The target is a DUF2853 domain-containing protein from Pseudomonadota.

Target sequence: MAKAADYIDNVRKYDSGANEMVVQKVCNYLGIALTNRDSSLVSCSDQTELNRVINGFCAKKLNMDAAEAAACCETVCEAMKAERMKSRVTFYYLCAKNCGKLDIFGG

Starting antibody Fv, with each chain numbered sequentially: VH: EVQLVQSGAEVKKPGASVKVSCKASGYTSTHYEMHWVRQAPGQGLEWIGGISMDDGETIYRRKFQGRVTMTADTSTSTVYMELSSLRSEDTAVYYCARFLLGGFTYWGQGTLVTVSS VL: DVQVTQSPSSLSASVGDRVTITCRSSQSLLKDEDSNLLSWYLHKPGKAPQLLIYEVSYRWSGVPDRFSGSGSGTDFTLTISSLQPEDFATYYCMQSLDYPYTFGQGTKVEIK

Computed backbone of the complex, before any changes:
Amino acid sequence: MAKAADYIDNVRKYDSGANEMVVQKVCNYLGIALTNRDSSLVSCSDQTELNRVINGFCAKKLNMDAAEAAACCETVCEAMKAERMKSRVTFYYLCAKNCGKLDIFGG
Amino acid sequence: EVQLVQSGAEVKKPGASVKVSCKASGYTSTHYEMHWVRQAPGQGLEWIGGISMDDGETIYRRKFQGRVTMTADTSTSTVYMELSSLRSEDTAVYYCARFLLGGFTYWGQGTLVTVSS
Amino acid sequence: DVQVTQSPSSLSASVGDRVTITCRSSQSLLKDEDSNLLSWYLHKPGKAPQLLIYEVSYRWSGVPDRFSGSGSGTDFTLTISSLQPEDFATYYCMQSLDYPYTFGQGTKVEIK
Repeated sequence: MAKAADYIDNVRKYDSGANEMVVQKVCNYLGIALTNRDSSLVSCSDQTELNRVINGFCAKKLNMDAAEAAACCETVCEAMKAERMKSRVTFYYLCAKNCGKLDIFGG
Repeated sequence: EVQLVQSGAEVKKPGASVKVSCKASGYTSTHYEMHWVRQAPGQGLEWIGGISMDDGETIYRRKFQGRVTMTADTSTSTVYMELSSLRSEDTAVYYCARFLLGGFTYWGQGTLVTVSS
Repeated sequence: DVQVTQSPSSLSASVGDRVTITCRSSQSLLKDEDSNLLSWYLHKPGKAPQLLIYEVSYRWSGVPDRFSGSGSGTDFTLTISSLQPEDFATYYCMQSLDYPYTFGQGTKVEIK
């Protein structure tokens, strides 16, 4: 079972005030994806990967349309550009935060 | 929102070159590709090539290799396509388009290039 | 190169008609065992092309739900369930699996 403690330092690299309970809820949403190294990461150079984030998380959980979600993912990709291996927890957290949806996770 | 604004129409003689610009506005990053697609009168859409804003790498359709050059100025969010040794069959509307989600999500308004003697 | 071929090349239809356009690829467009890299565009004279459908079946923002896409592998379909006056245009499919990216030859949908 994924624990926010394993991800919070990376999240706080981008949002120093990140609330650990909010990060835990993101971990809970991601669930089994965090048990596999490849599925625990996001690649901004892989358009099919981004489409899955857009059509799944952004559309279904965050209630965003495709253009809104694409712009959101682009913003997060830019913010995390220094990290080649991008944590899915951090990516999803920042999508929710930067697009005004963090309240869905208690934030 | 993202908008792509292209430079204006051009009239050229055979053998000349043309350079078309495409300026992106709105929020953008360097993690995208800008591509060029043209449509000659009475014809369908034809992909020309693209440039990665991330590292400046280009890919061109073989028939344009050697005649096309794509460059980017990330400081102004502007991409350029230069096509040389123009022929009458290069008369077309040239579009820039941003590649995202496995398709072209945003398109410039198009630039008519007319090549005539 | 991957070729995509549309059918029909043109059709005449009335407002309210169901319209179906097919796109056939010379090879499978499947990537990563679950994603087919085919998109659909609407193009009107004097205007830029507009994305309708990406990755076979996902509607782009602002695209009405009368537009739907389906298919896999080499065979794909765009359906307009009830044609509206603004839908008279030329439609293109495009594959983005491999360079060069290639468009179908277009399908012109005209008022009957």

All structures and outcomes here are computed by a structural model, so they are plausible predictions that no measurement has checked.

The first round makes the framework substitution light Tyr54→Val. The tyrosine lies against target Asn51, Asn55 and Ala66 and hydrogen-bonds to Asn55. The variant underperforms the start by a wide margin in silico, so the start remains the working design. No reliable binding arrangement emerges, probably because valine has neither the ring's reach nor its hydroxyl.

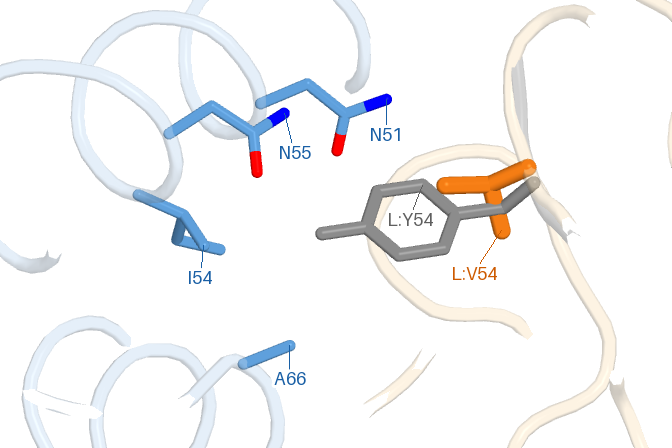
Light Tyr54→Val is overlaid on the earlier pose near target Asn51, Ile54, Asn55 and Ala66, with the old side chain gray, the new one orange and target residues blue. The close-ups each come from a single predicted structure, whose polar contacts are dashed; only those that persist from model to model count as bonds in the text.

Next comes light Tyr58→Trp in CDR-L2, where the tyrosine rests on target Asn55. The calculation disfavors the substitution, and it is dropped. The model cannot place this variant with confidence; the larger indole may fit poorly where a single ring sat.

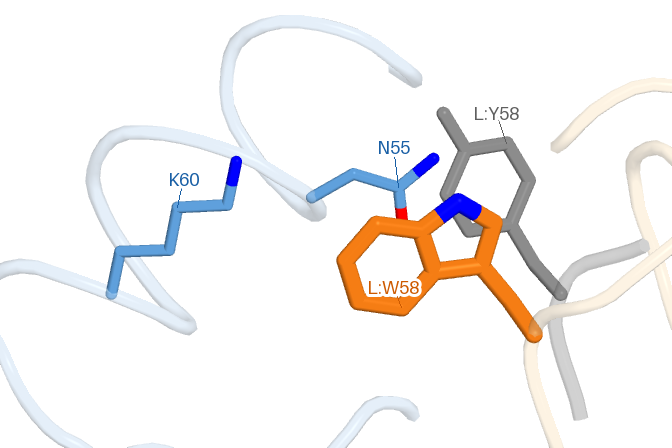
Light Tyr58→Trp is shown with target Asn55 and Lys60.

Heavy Gly102→Asn adds a side chain to a CDR-H3 position that only grazes target Gln47. This variant outperforms the working design in silico and takes its place. The asparagine packs against target Gln47 and hydrogen-bonds to target Thr48. A small amide likely suits this polar stretch of helix because it fills space while offering a hydrogen-bonding partner.

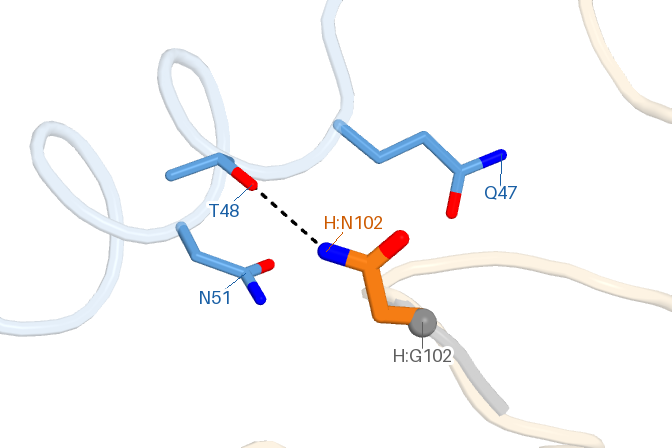
Heavy Gly102→Asn appears beside target Gln47, Thr48 and Asn51.

Light Tyr58→Val returns to the ring that leans on target Asn55. The substitution is expected to hurt and is not kept. Its contacts are uncertain, but since both a larger and a smaller residue fall short, tyrosine's particular shape or its hydroxyl may matter more than bulk.

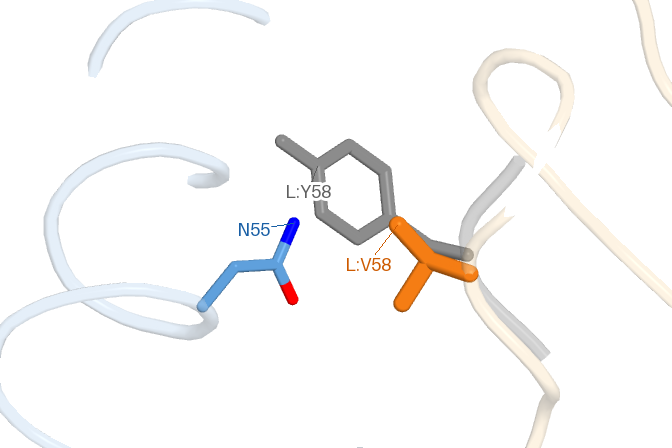
Light Tyr58→Val is drawn with target Asn55.

In CDR-L1, light Asp32→Gly removes a negative charge that sits near another, target Asp46. The calculation is essentially indifferent, and the aspartate stays. Glycine makes no consistent contact with the target. Perhaps the repulsion is mild, or relieving it is offset by a more flexible loop.

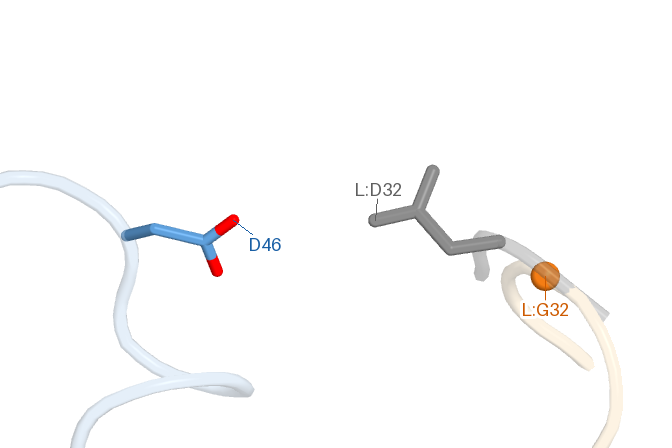
Light Asp32→Gly is shown near target Asp46.

The following round combines heavy Leu101→Tyr/light Trp60→Ala. The CDR-H3 leucine packs against target Asn51 and Ile54, with backbone hydrogen bonds to target Gln47 and Asn51, while the CDR-L2 tryptophan covers target Ala66 and Ala67. The pair is strongly disfavored by the calculation and is discarded. No dependable complex is predicted. Crowding by the tyrosine or lost packing at the alanine could be responsible, and this round cannot separate them.

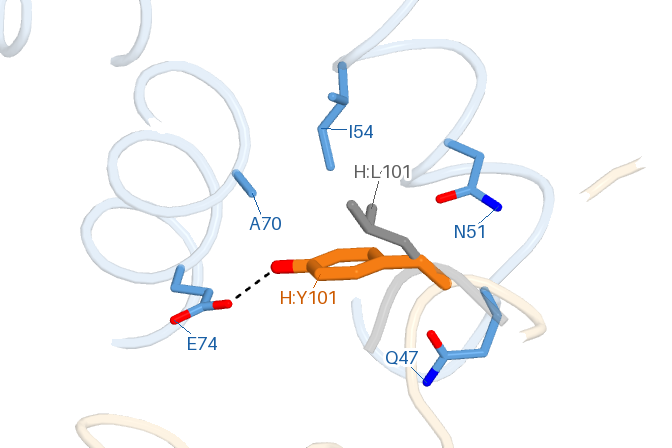
Heavy Leu101→Tyr appears among target Gln47, Asn51, Ile54, Ala70 and Glu74.

Light Leu37→Ser alters a CDR-L1 residue that only brushes target Thr48. It underperforms in silico, so leucine is retained. The serine has no lasting target contact, but other residues shift. Target Thr48 hydrogen-bonds to light Ser35 in place of heavy Asn102, and light Tyr58 takes over from light Tyr54 against target Asn51. The leucine may therefore serve mainly to position its neighbors.

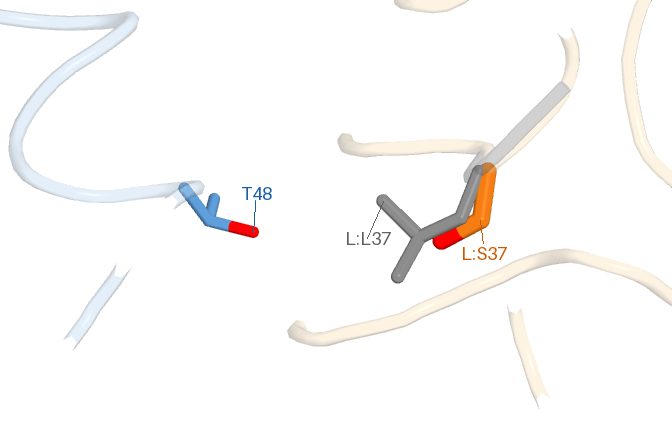
Light Leu37→Ser is drawn beside target Thr48.

Both substitutions in heavy Leu100→Val/Thr105→Ala fall in CDR-H3. The leucine lies against target Glu74, and the threonine has no regular partner on the target. The calculation favors the pair, and both enter the working design. Valine only skims target Gln47, Ala70 and Glu74, and alanine makes no steady contact. Elsewhere, heavy Ser29 now meets target Glu74 and light Asp32 forms a salt bridge with target Arg52, while light Tyr54 loses its packing on target Asn51. A subtle reseating of the antibody may explain the gain, which cannot be assigned to either substitution alone.

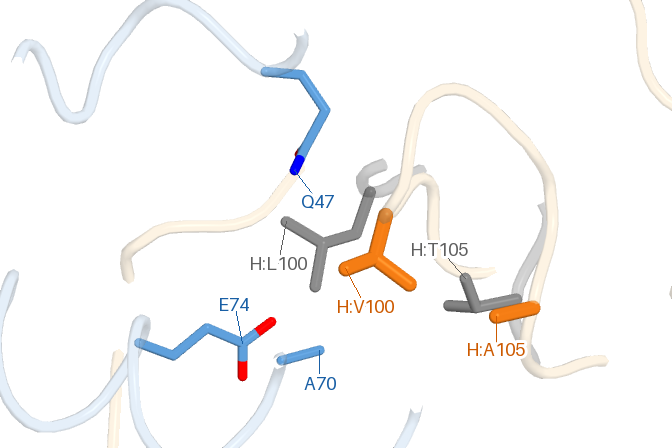
Heavy Leu100→Val/Thr105→Ala is shown with target Gln47, Ala70 and Glu74.

Heavy Thr30→Ser/Val100→Leu changes a CDR-H1 threonine in faint contact with target Glu78 and reverts the valine that skims target Gln47, Ala70 and Glu74. In silico the result is about level, and the working design stands. The serine hydrogen-bonds to target Glu78 and the leucine rests on target Ala70, but heavy His31 no longer packs against target Cys77. These changes may cancel, and valine seems dispensable, at least alongside this serine.

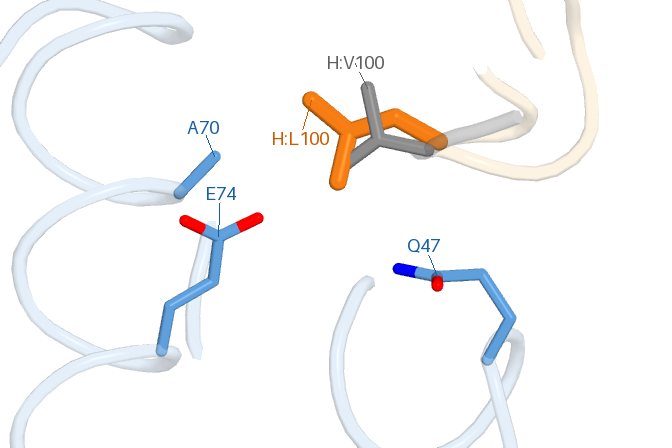
Heavy Val100→Leu appears with target Gln47, Ala70 and Glu74.

Light Ser61→Tyr replaces a CDR-L2 serine that hydrogen-bonds to target Asp65 and to the backbone of target Ala66 and Ala67. This is expected to hurt badly and is set aside. The model finds no convincing placement. A short hydroxyl side chain can nestle against the exposed backbone at the start of a helix, whereas tyrosine probably carries its hydroxyl too far out and crowds the site.

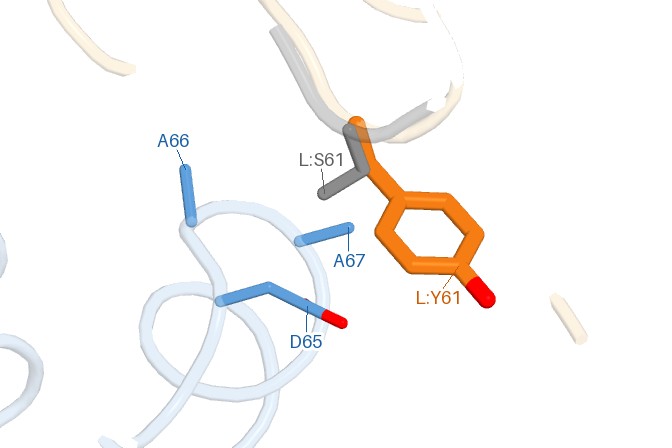
Light Ser61→Tyr is drawn with target Asp65, Ala66 and Ala67.

Another round joins heavy Asn102→Ile/light Tyr54→Ala. The asparagine touches target Gln47 and hydrogen-bonds to target Thr48; the tyrosine lies on target Asn55 and Ala66 and hydrogen-bonds to the former. The variant greatly underperforms in silico, and neither substitution is kept. Its binding geometry is unresolved. Neither new side chain can hydrogen-bond, and the first round suggests that losing the tyrosine could be enough, so the isoleucine's share is unknown.

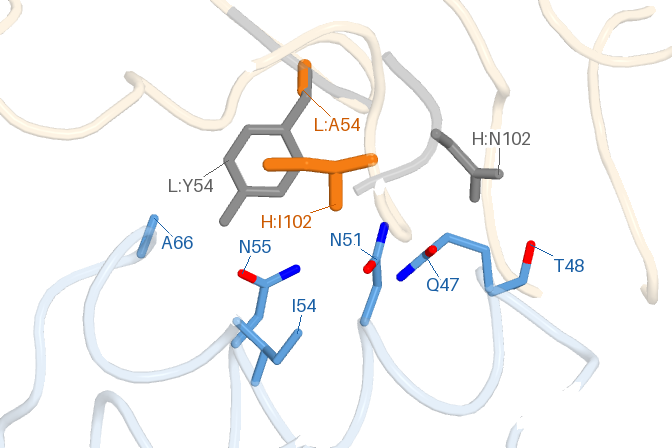
Heavy Asn102→Ile/light Tyr54→Ala is overlaid on the earlier pose with target Gln47, Thr48, Asn51, Ile54, Asn55 and Ala66.

Heavy Leu101→Tyr now appears alone, replacing a leucine that packs against target Asn51 and Ile54 and has a backbone hydrogen bond to that asparagine. The calculation heavily disfavors it, and leucine stays. No trustworthy pose results, plausibly because the rigid ring is too large for the space between the target's helices. This substitution could account for the earlier result with light Trp60→Ala, leaving that alanine's own effect open.

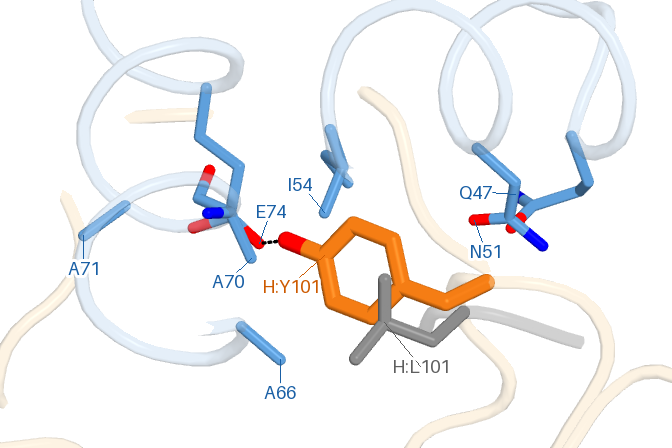
Heavy Leu101→Tyr is shown amid target residues including Gln47, Asn51, Ile54 and Ala70.

Light Trp60→Phe shrinks the aromatic group lying over target Ala66 and Ala67. The variant far outperforms the working design in silico and succeeds it. Phenylalanine keeps the contact with target Ala67. Heavy Asn102 gains a backbone hydrogen bond to target Gln47 and light Ser61 settles against target Asp65, though heavy Leu101 stops packing on target Asn51. The smaller ring may let nearby polar groups seat better while still covering a nonpolar patch.

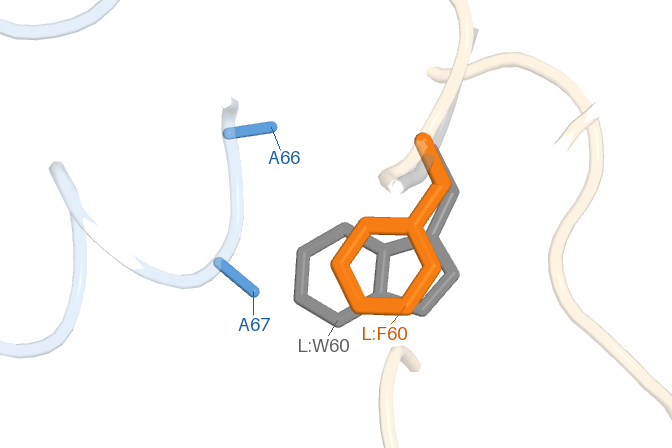
Light Trp60→Phe appears beside target Ala66 and Ala67.

With heavy Arg98→Leu, the position changed is the CDR-H3 residue that forms a salt bridge with target Glu74. The substitution is expected to hurt severely, so arginine remains. The variant cannot be placed reliably. Leucine is shorter and uncharged, and likely leaves the glutamate without its partner.

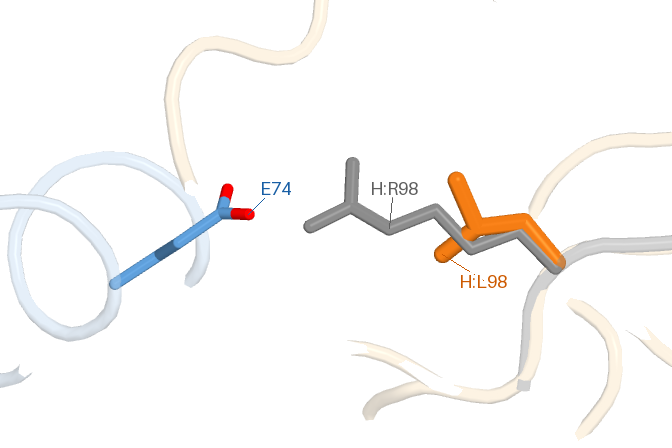
Heavy Arg98→Leu is overlaid on the earlier pose near target Glu74.

Heavy Tyr32→Ile exchanges a CDR-H1 ring that scarcely reaches target Glu74. The computed outcome is little changed, and tyrosine is kept. Isoleucine has no persistent target contact, which suggests that this position contributes little directly.

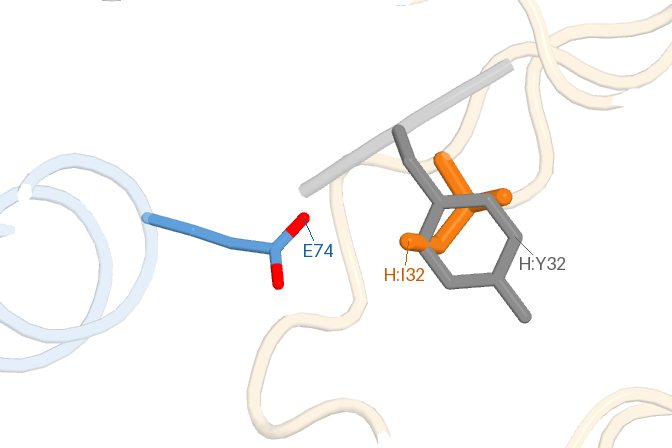
Heavy Tyr32→Ile is drawn with target Glu74.

Heavy Leu101→Lys puts a charge where leucine now sits against target Ile54 and Ala70, with backbone hydrogen bonds to target Gln47 and Asn51. It is sharply disfavored by the calculation and is not adopted. The model settles on no credible complex, probably because burying a charge against nonpolar side chains is costly. Together with the tyrosine result, this suggests a site selective for both shape and hydrophobicity.

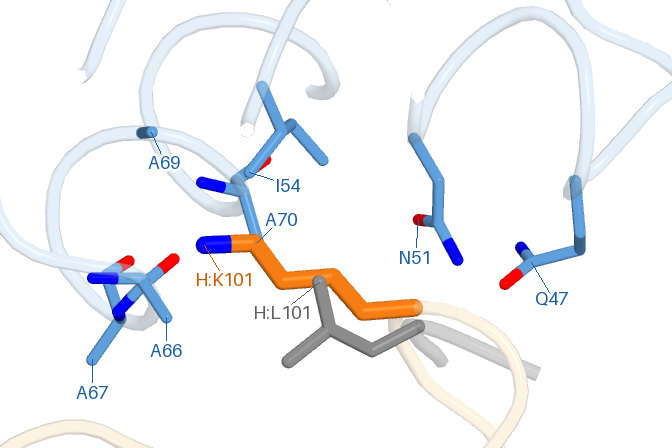
Heavy Leu101→Lys is overlaid on the earlier pose among target residues including Gln47, Asn51, Ile54 and Ala70.

The best design overall carries heavy Leu100→Val/Gly102→Asn/Thr105→Ala and light Trp60→Phe. It far outperforms the start in silico, and its interface is predicted with confidence.

Final sequence: VH: EVQLVQSGAEVKKPGASVKVSCKASGYTSTHYEMHWVRQAPGQGLEWIGGISMDDGETIYRRKFQGRVTMTADTSTSTVYMELSSLRSEDTAVYYCARFVLNGFAYWGQGTLVTVSS VL: DVQVTQSPSSLSASVGDRVTITCRSSQSLLKDEDSNLLSWYLHKPGKAPQLLIYEVSYRFSGVPDRFSGSGSGTDFTLTISSLQPEDFATYYCMQSLDYPYTFGQGTKVEIK

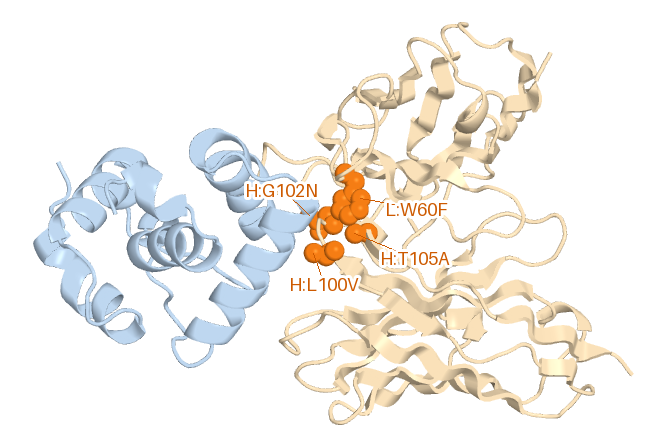
The whole final complex has the target in pale blue and the binder in pale orange, with side chains that differ from the start as orange spheres.

Against this target, the predictions favor an interface carried by CDR-H3, CDR-L2 and the adjoining framework tyrosine. On the heavy chain, they prefer the positive charge of Arg98 opposite target Glu74, the aliphatic Leu101 against target Ile54 and Ala70, and the small polar Asn102 at target Gln47 and Thr48. Heavy Val100 and Ala105 are supported only as a pair.

On the light chain, they favor Tyr54 and Tyr58 around target Asn55, the compact ring of Phe60 on target Ala67, and the short hydroxyl of Ser61 beside target Asp65 and the following backbone. Light Leu37 appears to give indirect support. The modelled interface also pairs light Lys31 with target Asp46, light Asp34 with target Arg52 and light Glu55 with target Asn51, although no round tests these.

The calculation tolerates the substitutions tried at light Asp32 and heavy Tyr32. It argues against a bulky ring or a charge at heavy 101, a large residue at light 61, valine at light 54 or 58, tryptophan at light 58, serine at light 37, and loss of the heavy Arg98 salt bridge.